User: The target is a cyanobacterial EF-hand domain-containing protein: MLIKQKEKALLSEYHRKKLLHHFYCLDADSSGFIGKEDAEIFAERFARLRSAELGSDIHKDLLFKWLDVWENFWSKADLDGDGKVNPEEFCQGIEEAVSNPDYNDPLIETLFDIVDLDSDGHISQQEHRLFFSVFDLDAEKSAFVFSKLDIDQDGILSKKEFVSAKREFLTEKEPGAVGNWFWGSVE
The starting minibinder is: MTEEEAKALSDEEAFELYREYRRGKGGFPLSKEDEARMRKIFFSKYPDPEGIIRFFEEYSKSQ

In silico complex, binder last:
């Protein structure tokens, strides 16, 4: 009984640790909060990966997609309506959302579309490396993570593989799951 | 939907249809062609980034 309770607490602590890591990947301006400004920053970062000028159709499309993620998903965790989501609000919001087995992560669809730079329906190893760099993740880990997520080892990540990994990151409490690497090394 | 019908939409209607086409039923776009058409219509109404940002601010307040 007590051993199982301690195990459960450690798994919950690990799961929360993953969600905190996810939060800080999204806190682009290091303000300690996720806000609409982070969506604007990511729109600019991805526009630059595509060599797109600010104000171009590409930048505007990215801006729309990132602001839609804020409006439709992250802003719902802003319980006091101040335009900022703190780490506790973010983690609690995800914990509640994943309790629904039909949970659909609106970020994942948007993220796949954005990372697939040439829009060929797959993510190359190079696109995955650039994805890691935009979120200030260790590019050396990108090759390792890519090889783990590429289930059939064909040198590309399908949408199914990418979506599945992100969902596993959000829902899985066991430290050994492959999806735990989605956002790189969780400390 | 025709291009003329799409341009007659209110800003909120155009935004909501664009989101629906982009996400589709069950999280998938209904049609890439319809999504592209709605995106072009929306960007004709909001041709610069500041307009897009203000649209989302006003939309958020109306919720």
């Amino acid at each position: 009984m007590l051993i199982k309770q301690k195990e459960k607490a450690l798994l919950s602590e690990y799961h929360r640790k993953k969600l905190l890591h996810h939060f800080y990947c999204l806190d682009a301006d290091s303000s300690g909060f996720i806000g609409k400004e982070d969506a604007e920053i990511f729109a600019e970062r991805f526009a630059r990966l595509r060599s797109a000028e600010l104000g171009s159709d590409i930048h505007k499309d990215l801006l729309f997609k990132w602001l839609d993620v804020w409006e439709n998903f992250w802003s719902k965790a802003d319980l006091d309506g101040d335009g900022k989501v703190n780490p506790e609000e973010f983690c609690q919001g995800i914990e509640e959302a994943v309790s629904n087995p039909d949970y659909n992560d609106p970020l994942i669809e948007t993220l796949f579309d954005i990372v697939d730079l040439d829009s060929d329906g797959h993510i190359s190893q190079q696109e995955h490396r650039l994805f890691f760099s935009v979120f200030d993740l260790d590019a050396e880990k990108s090759a390792f993570v890519f090889s783990k997520l590429d289930i059939d080892q064909d040198g590309i990540l399908s949408k199914k593989e990418f979506v599945s990994a992100k969902r596993e990151f959000l829902t899985e409490k066991e430290p050994g799951a492959v999806g735990n690497w989605f956002w790189g090394s969780v400390e | 939907m025709t291009e003329e019908e799409a341009k007659a939409l209110s800003d909120e209607e155009a935004f909501e249809l664009y989101r629906e086409y982009r996400r589709g039923k069950g999280g998938f776009p209904l049609s890439k062609e319809d999504e592209a058409r709605m995106r072009k219509i929306f960007f004709s109404k909001y041709p610069d980034p500041e307009g897009i940002i203000r649209f989302f601010e006003e939309y958020s307040k109306s919720q």
How does it sit?

Model: Its second, third and fourth helices gather around one target helix. Binder F15, Y18, F42, F43 and F56 surround target F64, while I52 and I53 cover target L63. Binder R19 and R23 form salt bridges with target D68, and R39 with target D61. All structures and outcomes here are model predictions, untested by experiment.

User: Binder I52 rests against target K60 and L63. Judge the I52→L mutant: does binding drop?

Model: Yes, predicted binding drops, and no reliable pose emerges. Leucine's different branching may fit poorly in this setting. The starting design remains the current lead.

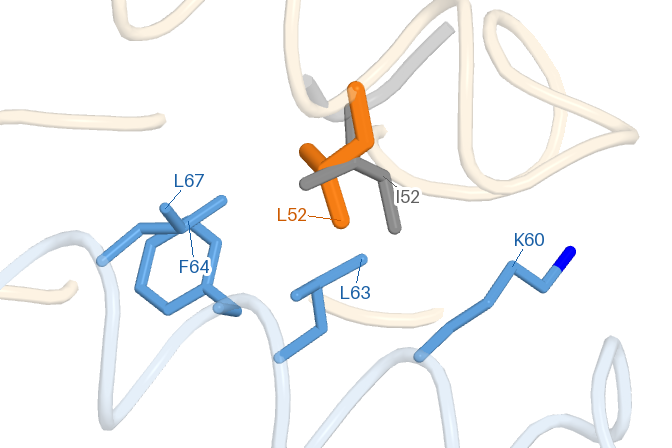
I52→L, with the old side chain gray, the new one orange, and target K60, L63, F64 and L67 blue. Dashes in these pictures mark polar contacts in a single prediction; only those that persist from model to model count as bonds in the text.

User: Binder F15 touches target F64, and I53 touches target E40 and L63. Do F15→Y and I53→L reduce binding?

Model: No, predicted binding holds. Y15 adds hydrogen bonds to target D68 and N72, and L53 also reaches target L67. The added contacts bring no clear gain, so neither edit is kept.

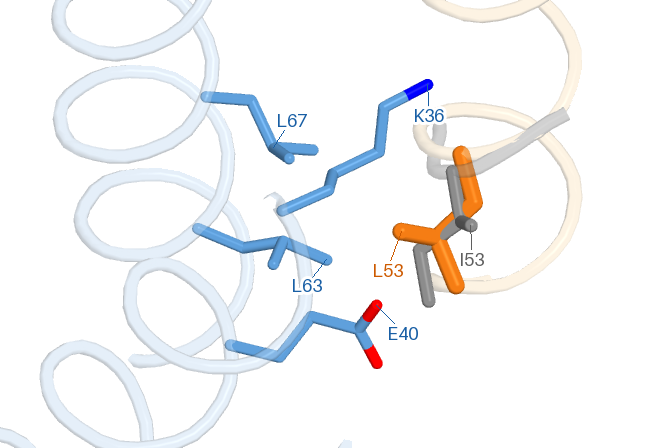
I53→L beside target K36, E40, L63 and L67.

User: Binder R23 pairs with target D68, F28 grazes target E109 and K159, and F43 lies against target K60, D61 and F64. Are R23→S, F28→Y and F43→Y bad news?

Model: Yes, they are bad news for modelled binding, and the placement becomes uncertain. Losing the salt bridge may matter, but the edits cannot be separated.

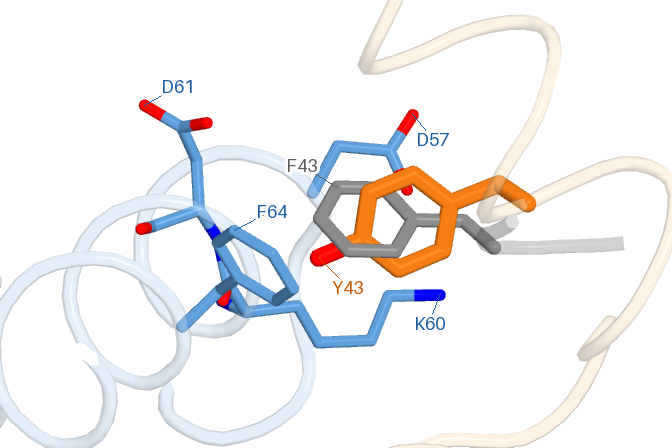
F43→Y beside target D57, K60, D61 and F64.

User: Binder R37, in the third helix, has no lasting target contact. Judge R37→Y: does binding drop?

Model: Yes, it is predicted to drop. There is no dependable pose, and the contacts do not explain the loss.

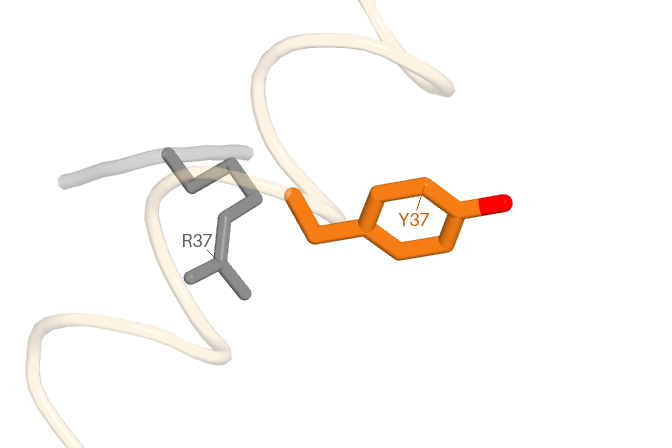
R37→Y, with no target residue near enough to show.

User: Back at binder I52, against target K60 and L63, does I52→F reduce binding?

Model: Yes, it reduces computed binding and leaves the pose unresolved. An aromatic ring may be too bulky here.

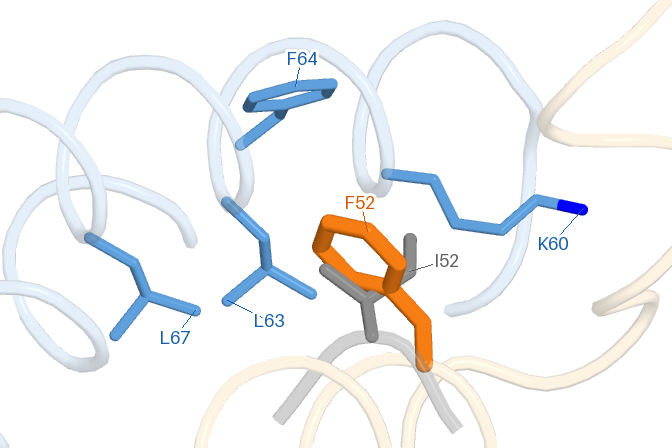
I52→F beside target K60, L63, F64 and L67.

User: Binder F28, in a loop, only brushes target E109 and K159. Is F28→R bad news?

Model: Yes, binding is expected to weaken, with no clear placement. Such faint contacts explain little, though phenylalanine might support the loop's shape.

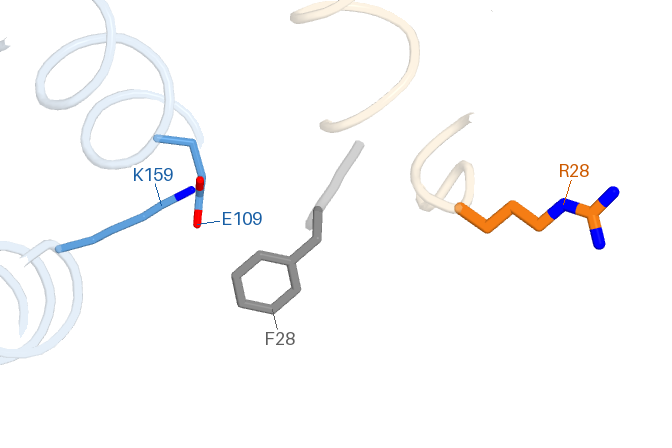
F28→R near target E109 and K159.

User: Binder R19 forms a salt bridge with target D68 and a hydrogen bond with target N72. Judge R19→N: does binding drop?

Model: Yes, modelled binding drops, and the pose is uncertain. Asparagine, shorter and neutral, probably cannot replace those links.

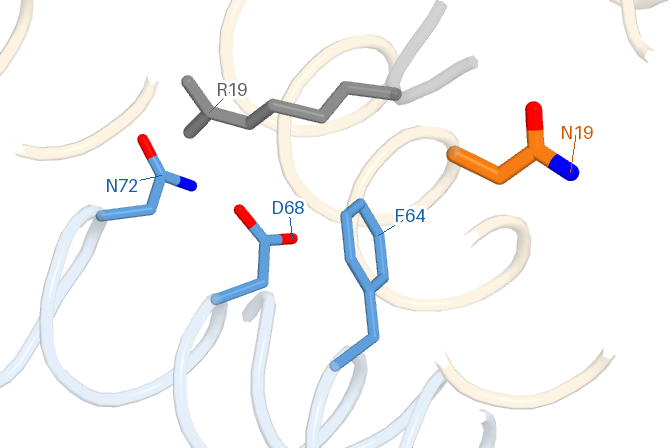
R19→N beside target F64, D68 and N72.

User: Binder Y21 and E58, in the second and fourth helices, lack steady target contacts. Do Y21→F and E58→S reduce binding?

Model: No, they greatly increase predicted binding, making this mutant the current lead. The pose shifts: binder F21 and R39 meet target F64, and Y18 hydrogen-bonds to target D68 and N72. Binder F15 leaves target F64, R19 loses its hydrogen bond, and S58 makes no steady contact. The new seating may explain the gain, but neither edit can take sole credit.

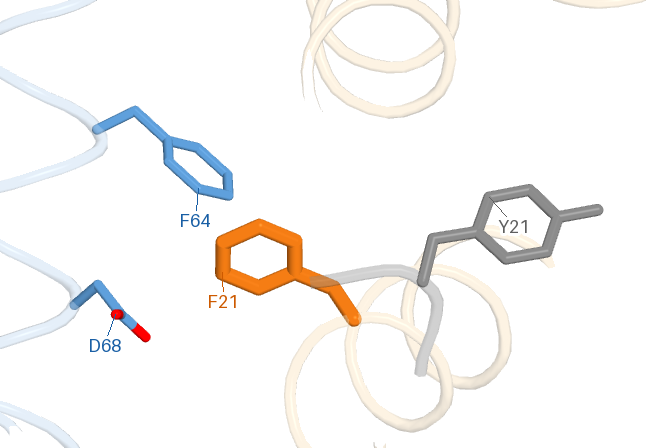
Y21→F beside target F64 and D68.

User: Binder I53 touches target E40 and L63, F56 covers target F64, L67, D68 and E71, and E57 meets target K36. Are I53→H, F56→H and E57→Y bad news?

Model: Yes, very bad news for predicted binding, with no trustworthy pose. Polar histidines plausibly suit this hydrophobic patch poorly, though Y57 may contribute.

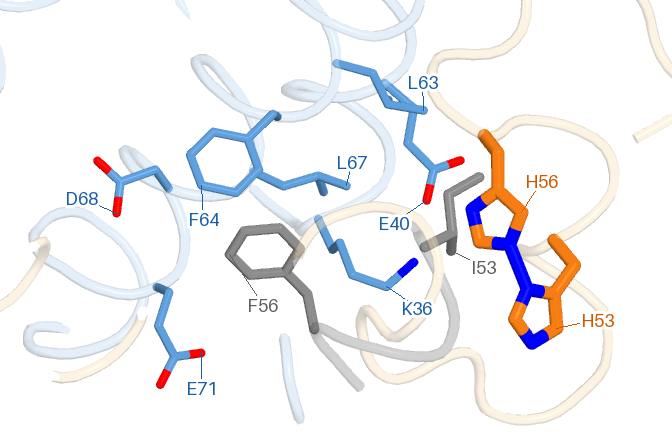
F56→H and I53→H beside target E40, L63, F64 and L67.

User: Binder F21 touches target F64, I52 target K60 and L63, and I53 target E40 and L63. Judge F21→Y, I52→L and I53→V together: does binding drop?

Model: No, predicted binding climbs, and this becomes the current lead. Y21 and L52 keep those contacts, while V53 trades target L63 for K36. Since I52→L alone hurts the starting design, its effect seems to depend on its neighbours or the pose.

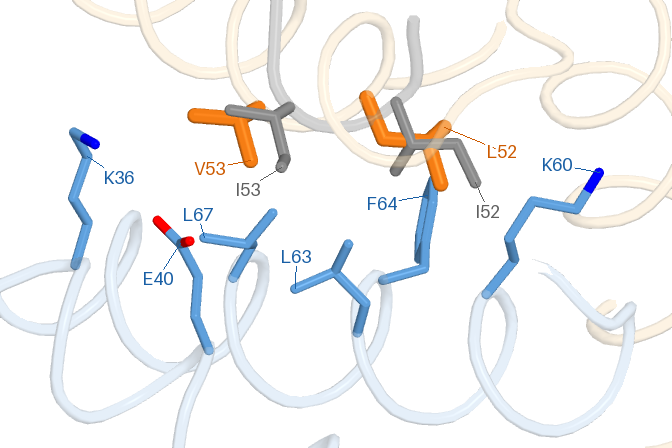
I52→L and I53→V beside target K36, E40, K60 and L63.

User: Binder R39 pairs with target D61, F42 touches target F64, and F56 spans target F64, L67, D68 and E71. Do R39→E, F42→Y and F56→I reduce binding?

Model: Yes, they sharply reduce computed binding, and no convincing pose remains. Glutamate may repel target D61, and altering both rings may loosen the packing around target F64.

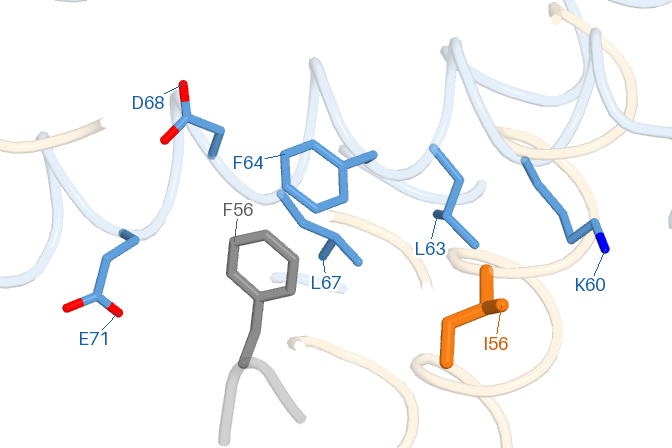
F56→I beside target F64, L67, D68 and E71.

User: Binder Y18 and R22 hydrogen-bond to target D68 and N72 respectively, and Y59 leans on target E71. Are Y18→I, R22→L and Y59→K bad news?

Model: Yes, binding is expected to be far weaker, and the placement is unclear. Removing two hydrogen-bond donors along with aromatic packing is a likely cause.

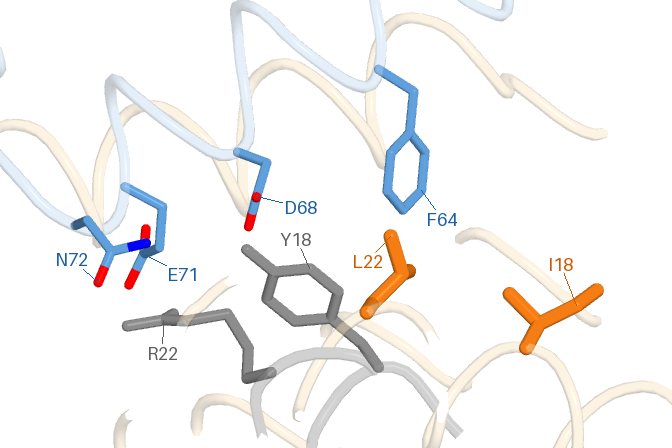
Y18→I and R22→L beside target F64, D68, E71 and N72.

User: Besides bonding to target D68, binder Y18 lies against target F64 and E71. Judge Y18→R alone: does binding drop?

Model: Yes, predicted binding drops steeply, without a reliable pose. Even beside acidic residues, positive charge apparently cannot replace tyrosine's ring and hydroxyl.

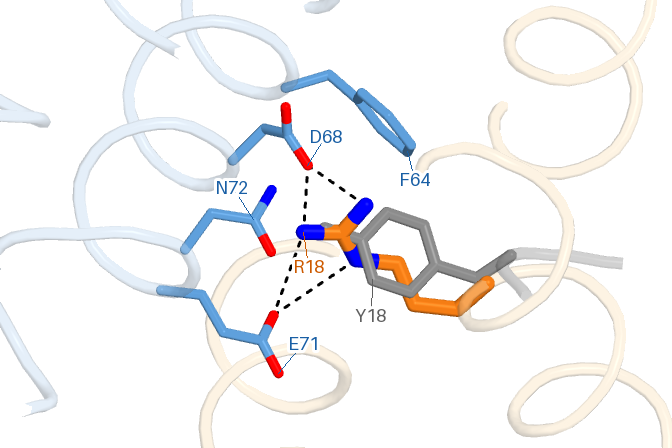
Y18→R beside target F64, D68, E71 and N72.

User: Binder F43 contacts target K60, D61 and F64, and L52 contacts target K60 and L63. Do F43→Q and L52→E reduce binding?

Model: Yes, they greatly reduce modelled binding and leave the pose in doubt. Polar side chains probably cover target L63 and F64 poorly.

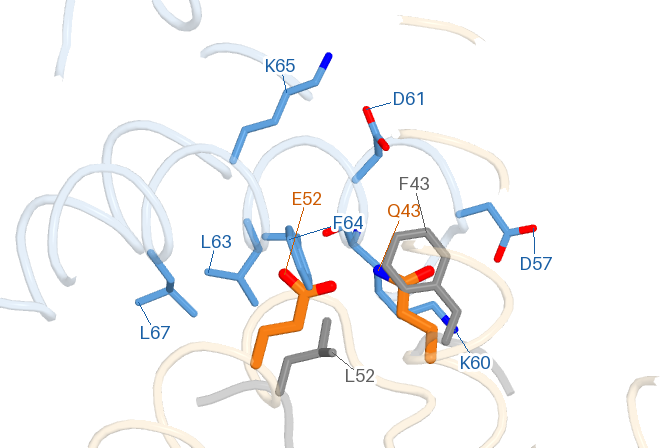
L52→E and F43→Q beside target K60, D61, L63 and F64.

User: Binder P47, in a loop, makes a backbone hydrogen bond to target K60, and S60 grazes target E71. Are P47→G and S60→E bad news?

Model: Yes, very bad news for predicted binding. The pose shifts, and G47 loses that bond. Binder E60 pairs with target K36 but sits near target E71, so repulsion and a looser loop may outweigh the new salt bridge.

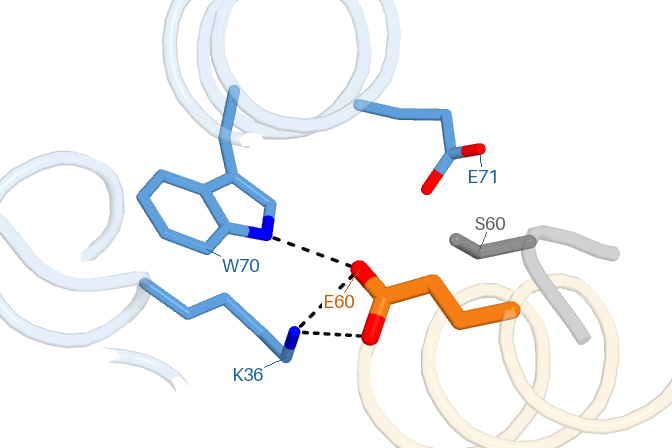
S60→E beside target K36, W70 and E71.

User: Binder E35, in the third helix, has no persistent target contact. Judge E35→K: does binding drop?

Model: No, computed binding climbs, and this mutant becomes the current lead. K35 also lacks steady contacts, and binder K25 loses its links to target D68 and T110, so contacts do not explain the gain. Longer-range attraction to the acidic target might.

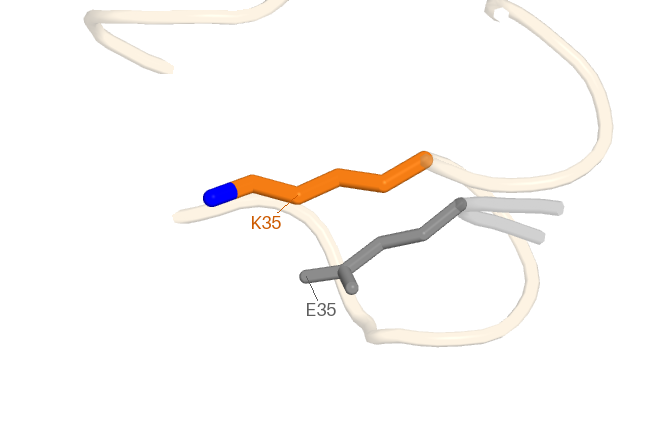
E35→K, with no target residue near enough to show.

User: Which design is best overall?

Model: The current lead, carrying E35→K, I52→L, I53→V and E58→S, is predicted to bind far better than the start: MTEEEAKALSDEEAFELYREYRRGKGGFPLSKEDKARMRKIFFSKYPDPEGLVRFFESYSKSQ

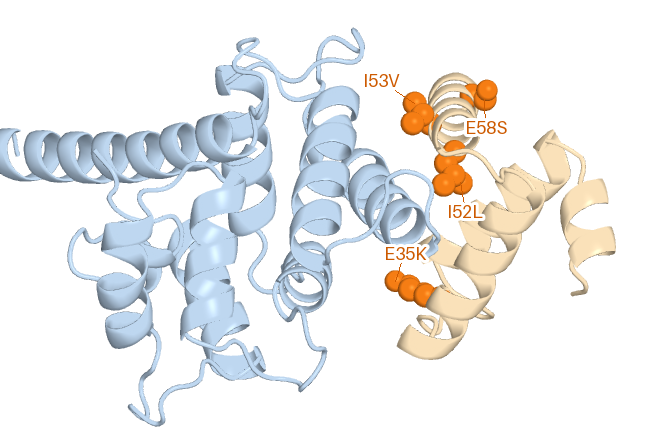
The final complex, with the target pale blue, the binder pale orange and side chains that differ from the start as orange spheres.

User: What does this target want from a binder?

Model: The predictions favor an aromatic cluster around target F64, built from binder Y18, Y21, F42, F43 and F56. The clearest case is Y18, which also hydrogen-bonds to target D68. Beside the cluster, they favor aliphatic side chains at binder 52 and 53, with leucine succeeding only alongside other edits.

Around that core, binder R39 pairs with target D61, K32 with target D113, R22 with target N72, the P47 backbone with target K60, and S60 with target K36 and E71. Lysine is preferred to glutamate at binder 35.

The predictions argue against phenylalanine at binder 52 and, from combined edits, against polar replacements in the core or acids near target D61 and E71. Binder R19, F28 and R37 also deserve caution: the single edits at each weaken the starting design's predicted binding, even though the latter two hardly meet the target.